# Mutating a nanobody against an HK97 gp10 family phage protein

We begin with a nanobody that sets all three CDR loops against its target, a Paracoccaceae phage protein of the HK97 gp10 family.

The target: MGVLDKIKLVEMSRKIKPNATQQRRAKLVEQLQEQLKMAEALLNGTTHERTKSTWAKDAEGNRVRVQKPVRVRAWWEVAGNAVQFGLRYGAVPLQLQPGKSAVEVAKLAELPAVIKLLIAAAEAGEMDAAIAGMMAKRGPKEKAVAAQ

The starting design: QVQLQESGGGLVAAGGSLRLSCAASGNTSFILIMGWYRQAPGKERELVASIILGGNTKYADSVKGRFTISRDNAKNTVYLAMASLKPEDTAVYYCAAAVYVSAERPVDLEGSNSYWGQGTQVTVSS

Structure prediction before any mutation:
């Protein structure tokens, strides 16, 4: 009976890492969730502001955590008598079908419900092929240009 | 363009009730806010109540608890149910609507993207 019998020895847990498909999926879902919050704020007459935690210096030069606003553009715009919701992956339009990266929304009131459907589709993997196709066309050195 | 048509005004005794209606026509798909203003002779036009597409409401303090704004989005119509009416409620009542244009443009009933009806008279006798 050794001294080590008094302690519990365990295998070091391996950290589970998402694969590239899951990481791309999570990025799109996060972007769509921001769009949903913005759309709900619009319809309810409230404001939505995304912030991020960053480092800054106070009046005495010390590093402190502050919340800094992050500008997020709406993916929807009025087009004739309807709203077009433009799907993006990062700053680049995401085509779900060739040449088709927008969803037509007949009424402004329907915008949150449409975004929720897109989130569910993204979570189910229904956009994975479109993301992969977009990434293949870009090539390694043609990263997304900052969207306006 | 949005056109607004009020109805339901008239003469009523103090303590009585009226229901105003305002139907929107034209390019109504982007109406975000609808509401009611009133203007008594010699006074400034004032907000009475407003309702946004998602259902949130605002009321002037002078009408809170007596007036109820509601909206039928399918009919593009806003209503003002007025109860416990007082002579001080006598005014021309105007329907207003504010239209969403883009995320960069604020939407309010007194902004450049707003439309107004011609008004309906409400007279409350003592």

Numbering runs sequentially along each chain, without an antibody scheme, and residues are the binder's unless I call them the target's. L32, L53 and Y100 cover a hydrophobic patch around the target's helical residues L42, L43 and L108, with Y100 also reaching target W76 and V78. To one side, I52, G54 and N56 meet a helix end at target L43 and N44. To the other, F30 lies across target V78, N81, A82 and V83.

Every structure and binding effect I describe is computed, with none measured in a laboratory. We compare each mutant with the baseline, our best design so far.

## F30H and D108S

The binder bearing F30H and D108S is predicted to engage the target more tightly than the starting design. Of phenylalanine's partners, histidine keeps only target V78, but neighboring N27, T28 and S29 now reach target N81, the latter two through backbone hydrogen bonds. Binder position 108 has no lasting contact before or after. We cannot divide the credit, and both mutations enter the baseline.

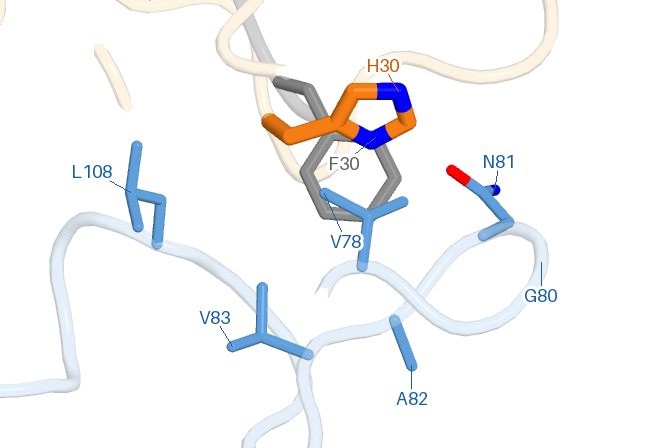
Here is F30H near target V78, N81 and A82, with the old side chain gray, the new one orange and target residues blue. These views use one predicted model apiece and draw its polar contacts as dashes; the text goes by what most predictions agree on, which may be fewer bonds.

## T28F and L32K

After T28F and L32K, we see a large loss in predicted affinity. T28 had a backbone hydrogen bond to target N81, and L32 rested against target L42 and L108; now the binder cannot be placed reliably. Burying a charge among leucines is a plausible cause, though T28F may contribute.

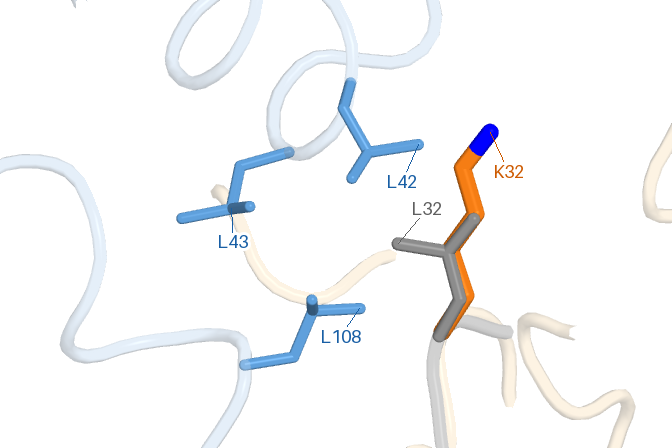
L32K appears beside target L42, L43 and L108.

## L32T and Y100L

With L32T and Y100L, computed affinity is greatly diminished. Again, no dependable bound arrangement emerges. Both original residues touched target L42 and L108, and Y100 hydrogen-bonded to target W76, so shrinking them together probably hollows out the interface.

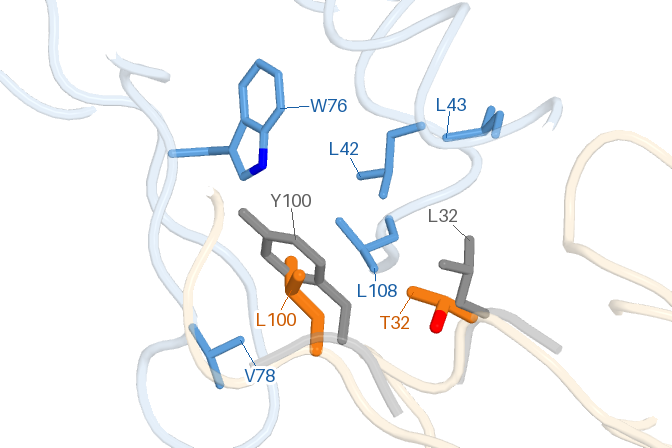
Y100L and L32T are shown with target L42, L43, W76, V78 and L108.

## L53R

For the L53R mutant, predicted affinity declines sharply. Leucine nestled among target L43, L108 and A109, whereas arginine keeps only A109. Residues 27 to 29 also lose contacts with target N81. A long, charged side chain seems poorly suited to this nonpolar surface.

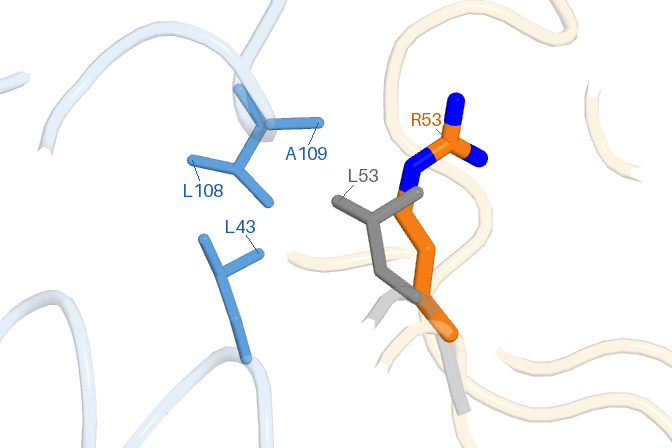
L53R is drawn with target L43, L108 and A109.

## G54R

The prediction marks G54R as affinity-reducing. Arginine preserves glycine's backbone hydrogen bond with target L43 and adds packing against target L43 and N44, while I52 slips from target L43 toward G45. Perhaps a side chain here crowds the loop.

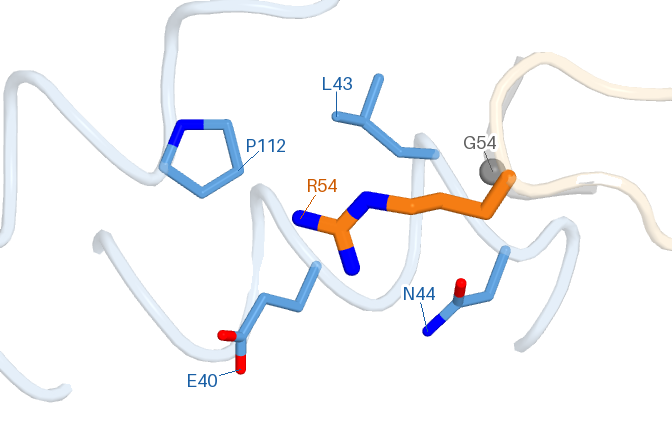
Around G54R we see target E40, L43, N44 and P112.

## L32F and I52L

In the modelled complex, the mutant with L32F and I52L binds far less favorably than the baseline. Position 32 keeps target L42 but loses target L108, and position 52, formerly seated against target L43 and N44, only grazes that area. Both replacements are hydrophobic, which suggests a problem of shape at one or both sites.

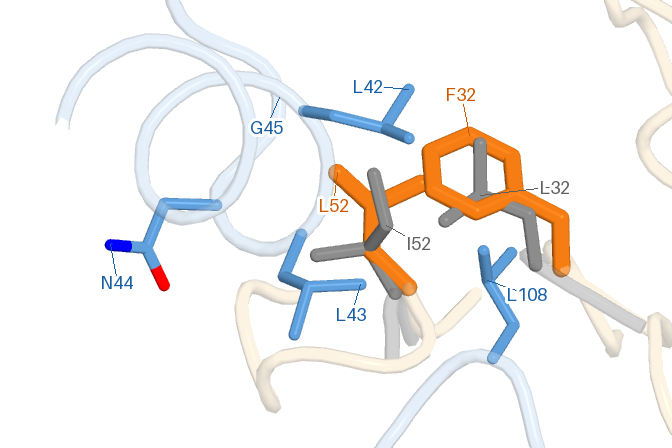
I52L and L32F appear with target L42 through G45 and L108.

## I52V and L53T

The binder bearing I52V and L53T is expected to hold the target less tightly than the baseline does. Valine keeps target N44 but gives up L43; threonine keeps target L43 and A109 but gives up L108. These shorter side chains apparently lack the reach.

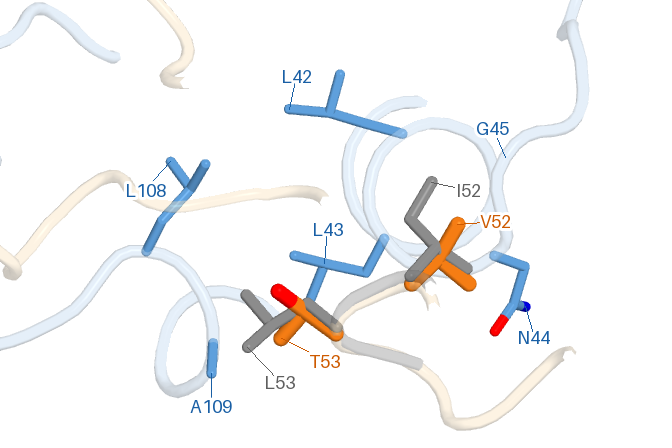
I52V and L53T are shown among target L43, N44, L108 and A109.

## S29D and L53V

After S29D and L53V, the binder loses predicted affinity. Serine hydrogen-bonded with target N81, A82 and L108, while aspartate simply leans on target K107. Valine retains only target L43 from leucine's partners. Either the lost hydrogen bonds or the thinner packing could be responsible.

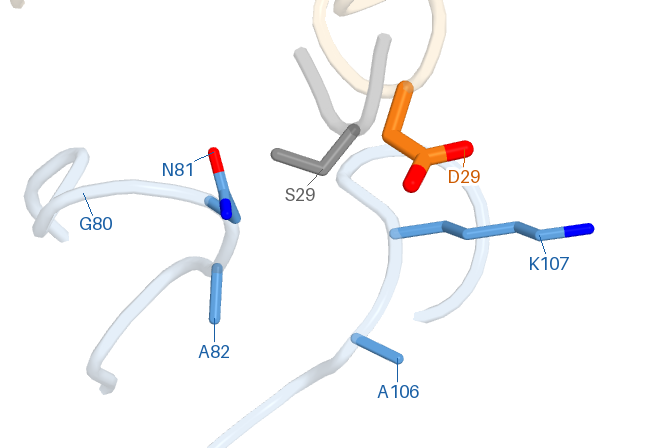
Here is S29D with target N81, A82 and K107.

## L32I

With L32I alone, computed affinity stands far below the baseline. Isoleucine still touches target L42 and L108, although L53 loses target L108 and H30 picks it up. The contacts do not readily explain so large a drop. Branching closer to the backbone may disturb the fit.

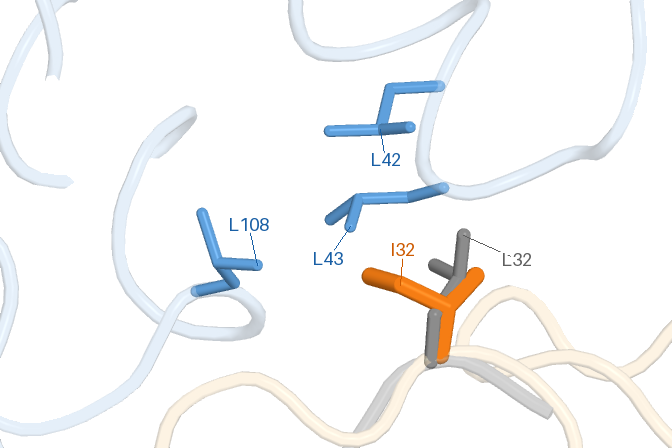
L32I is drawn beside target L42, L43 and L108.

## G54F

For the G54F mutant, modelled affinity declines. The backbone hydrogen bond with target L43 survives, and the ring adds contact with target L43, N44 and P112. As with arginine, extra contact brings no benefit, so I infer that glycine's small size or backbone freedom matters.

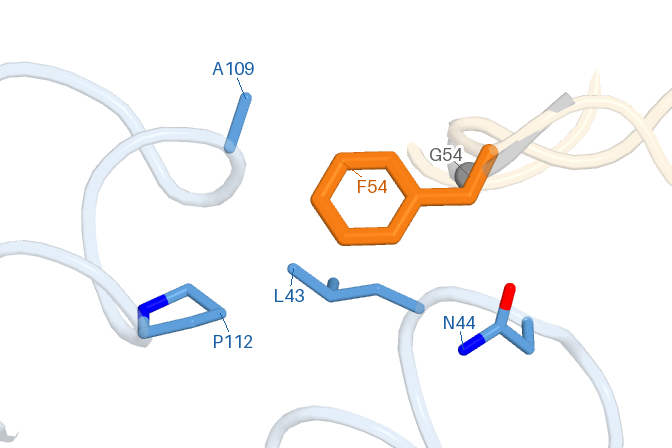
G54F appears with target L43, N44, A109 and P112.

## G26M and L32M

Together, G26M and L32M are predicted to be affinity-reducing. Position 26 loses its faint touch on target N81. M32 keeps target L42 and L108 and adds L43, but residues 27 to 29 give up contacts with target N81. Either mutation might have shifted the loop.

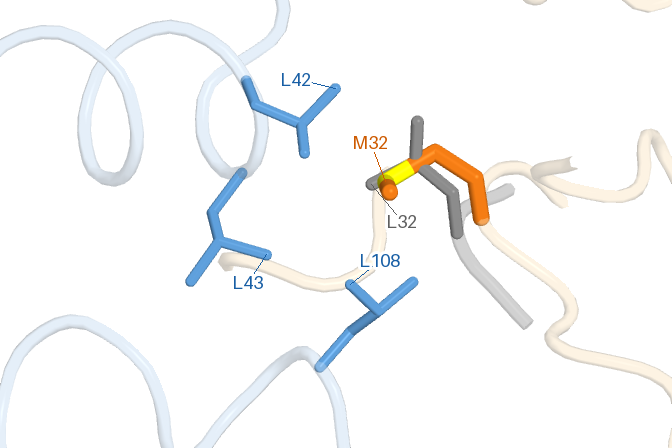
L32M is shown against target L42, L43 and L108.

## I52Y

In the modelled complex, the I52Y mutant binds more favorably than the baseline, which still carries only F30H and D108S. Tyrosine keeps target L43 and N44 and extends to G45, plausibly because a broad ring covers the helix end well. CDR1 also adjusts: residues 27 to 29 lose contacts with target N81, while H30 gains target N81, A82 and a hydrogen bond to the target's G80 backbone. I52Y joins the baseline.

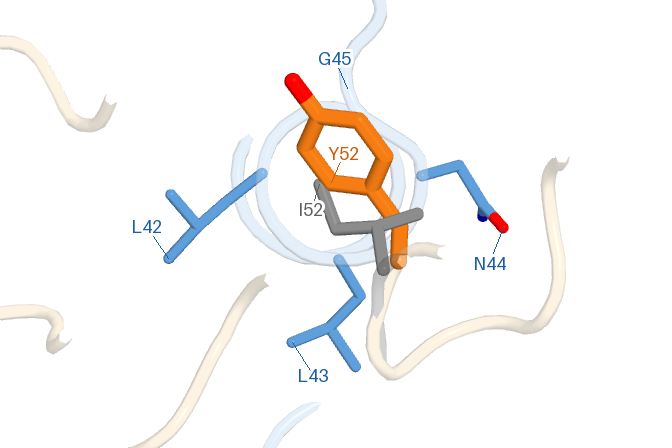
Here is I52Y beside target L42, L43, N44 and G45.

## T57A

The binder bearing T57A is predicted to engage the target about as tightly as the baseline does. Neither residue makes sustained contact with the target, which may explain the indifference, although L53 gains a backbone hydrogen bond with target L43. We keep threonine.

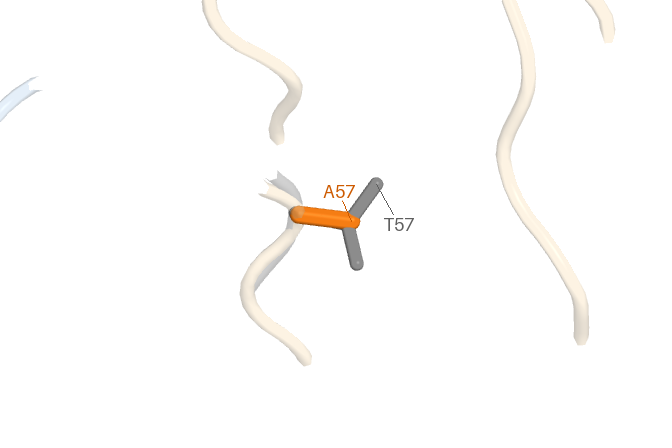
T57A is shown with no target residue near enough to draw.

## H30L

After H30L, the binder shows a gain in predicted affinity. Leucine keeps target V78 and N81 while giving up target A82 and the hydrogen bond to target G80. Nearby, N27 gains a hydrogen bond to target N81, and S29 shifts its packing from target N81 to K107. An aliphatic side chain may suit target V78 better and let the loop settle. We carry H30L forward.

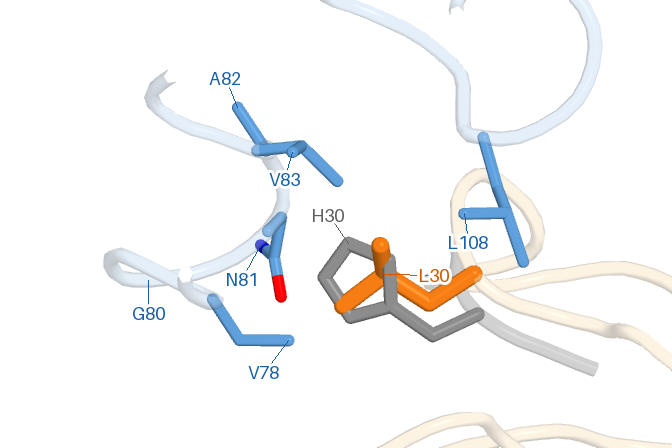
H30L appears near target V78, G80, N81 and A82.

## Y52A and G54A

With Y52A and G54A, computed affinity is diminished. A52 keeps target N44 but loses L43 and G45. A54 retains the backbone hydrogen bond and adds packing against target L43 and N44. Removing the ring and replacing glycine could each carry a cost, and we adopt neither.

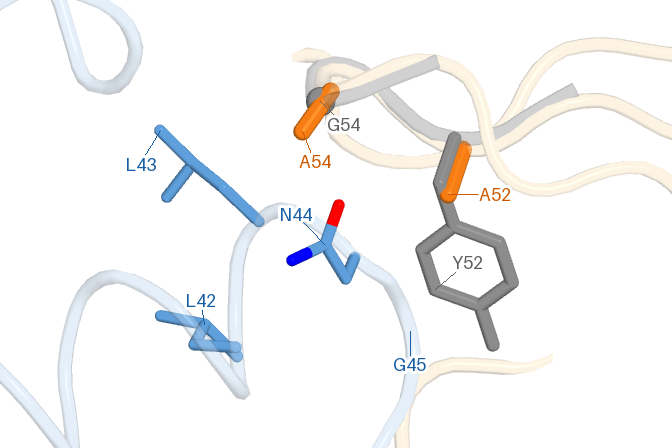
Y52A and G54A are drawn with target L42 through G45.

## What this target wants from a binder

The best design overall carries F30L, I52Y and D108S. It is predicted to bind far better than the start, with a confidently modelled interface.

Its sequence: QVQLQESGGGLVAAGGSLRLSCAASGNTSLILIMGWYRQAPGKERELVASIYLGGNTKYADSVKGRFTISRDNAKNTVYLAMASLKPEDTAVYYCAAAVYVSAERPVSLEGSNSYWGQGTQVTVSS

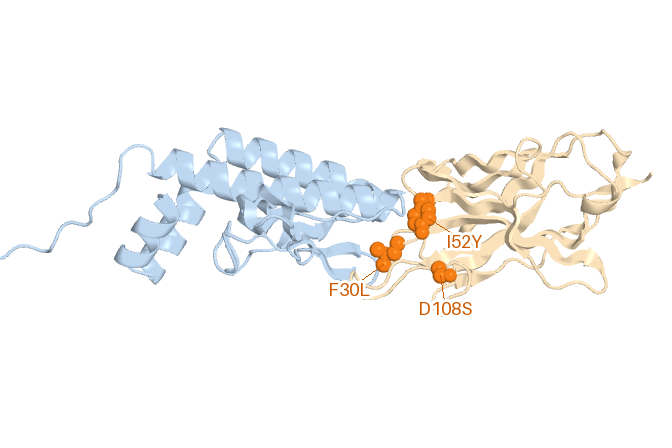
The whole final complex shows the target in pale blue, the binder in pale orange and side chains that differ from the start as orange spheres.

At the center, the predictions favor leucines at 32 and 53 against the target's leucine patch, with Y100 packing alongside and hydrogen-bonding to target W76. Y100 changes only in a double mutant, so its individual importance is inferred from its contacts.

At the target's helix end, they favor an aromatic tyrosine at 52 and glycine at 54, with N56 hydrogen-bonding to the backbone of target N44. On the other side, they favor leucine at 30 against target V78, with small, polar N27 and S29 hydrogen-bonding to target N81. The separate contribution of D108S is unknown.

The predictions argue against charged or shorter side chains on the leucine patch, against bulk at 54, and even against isoleucine at 32. On this surface, they reward a close match of shape more than added contact.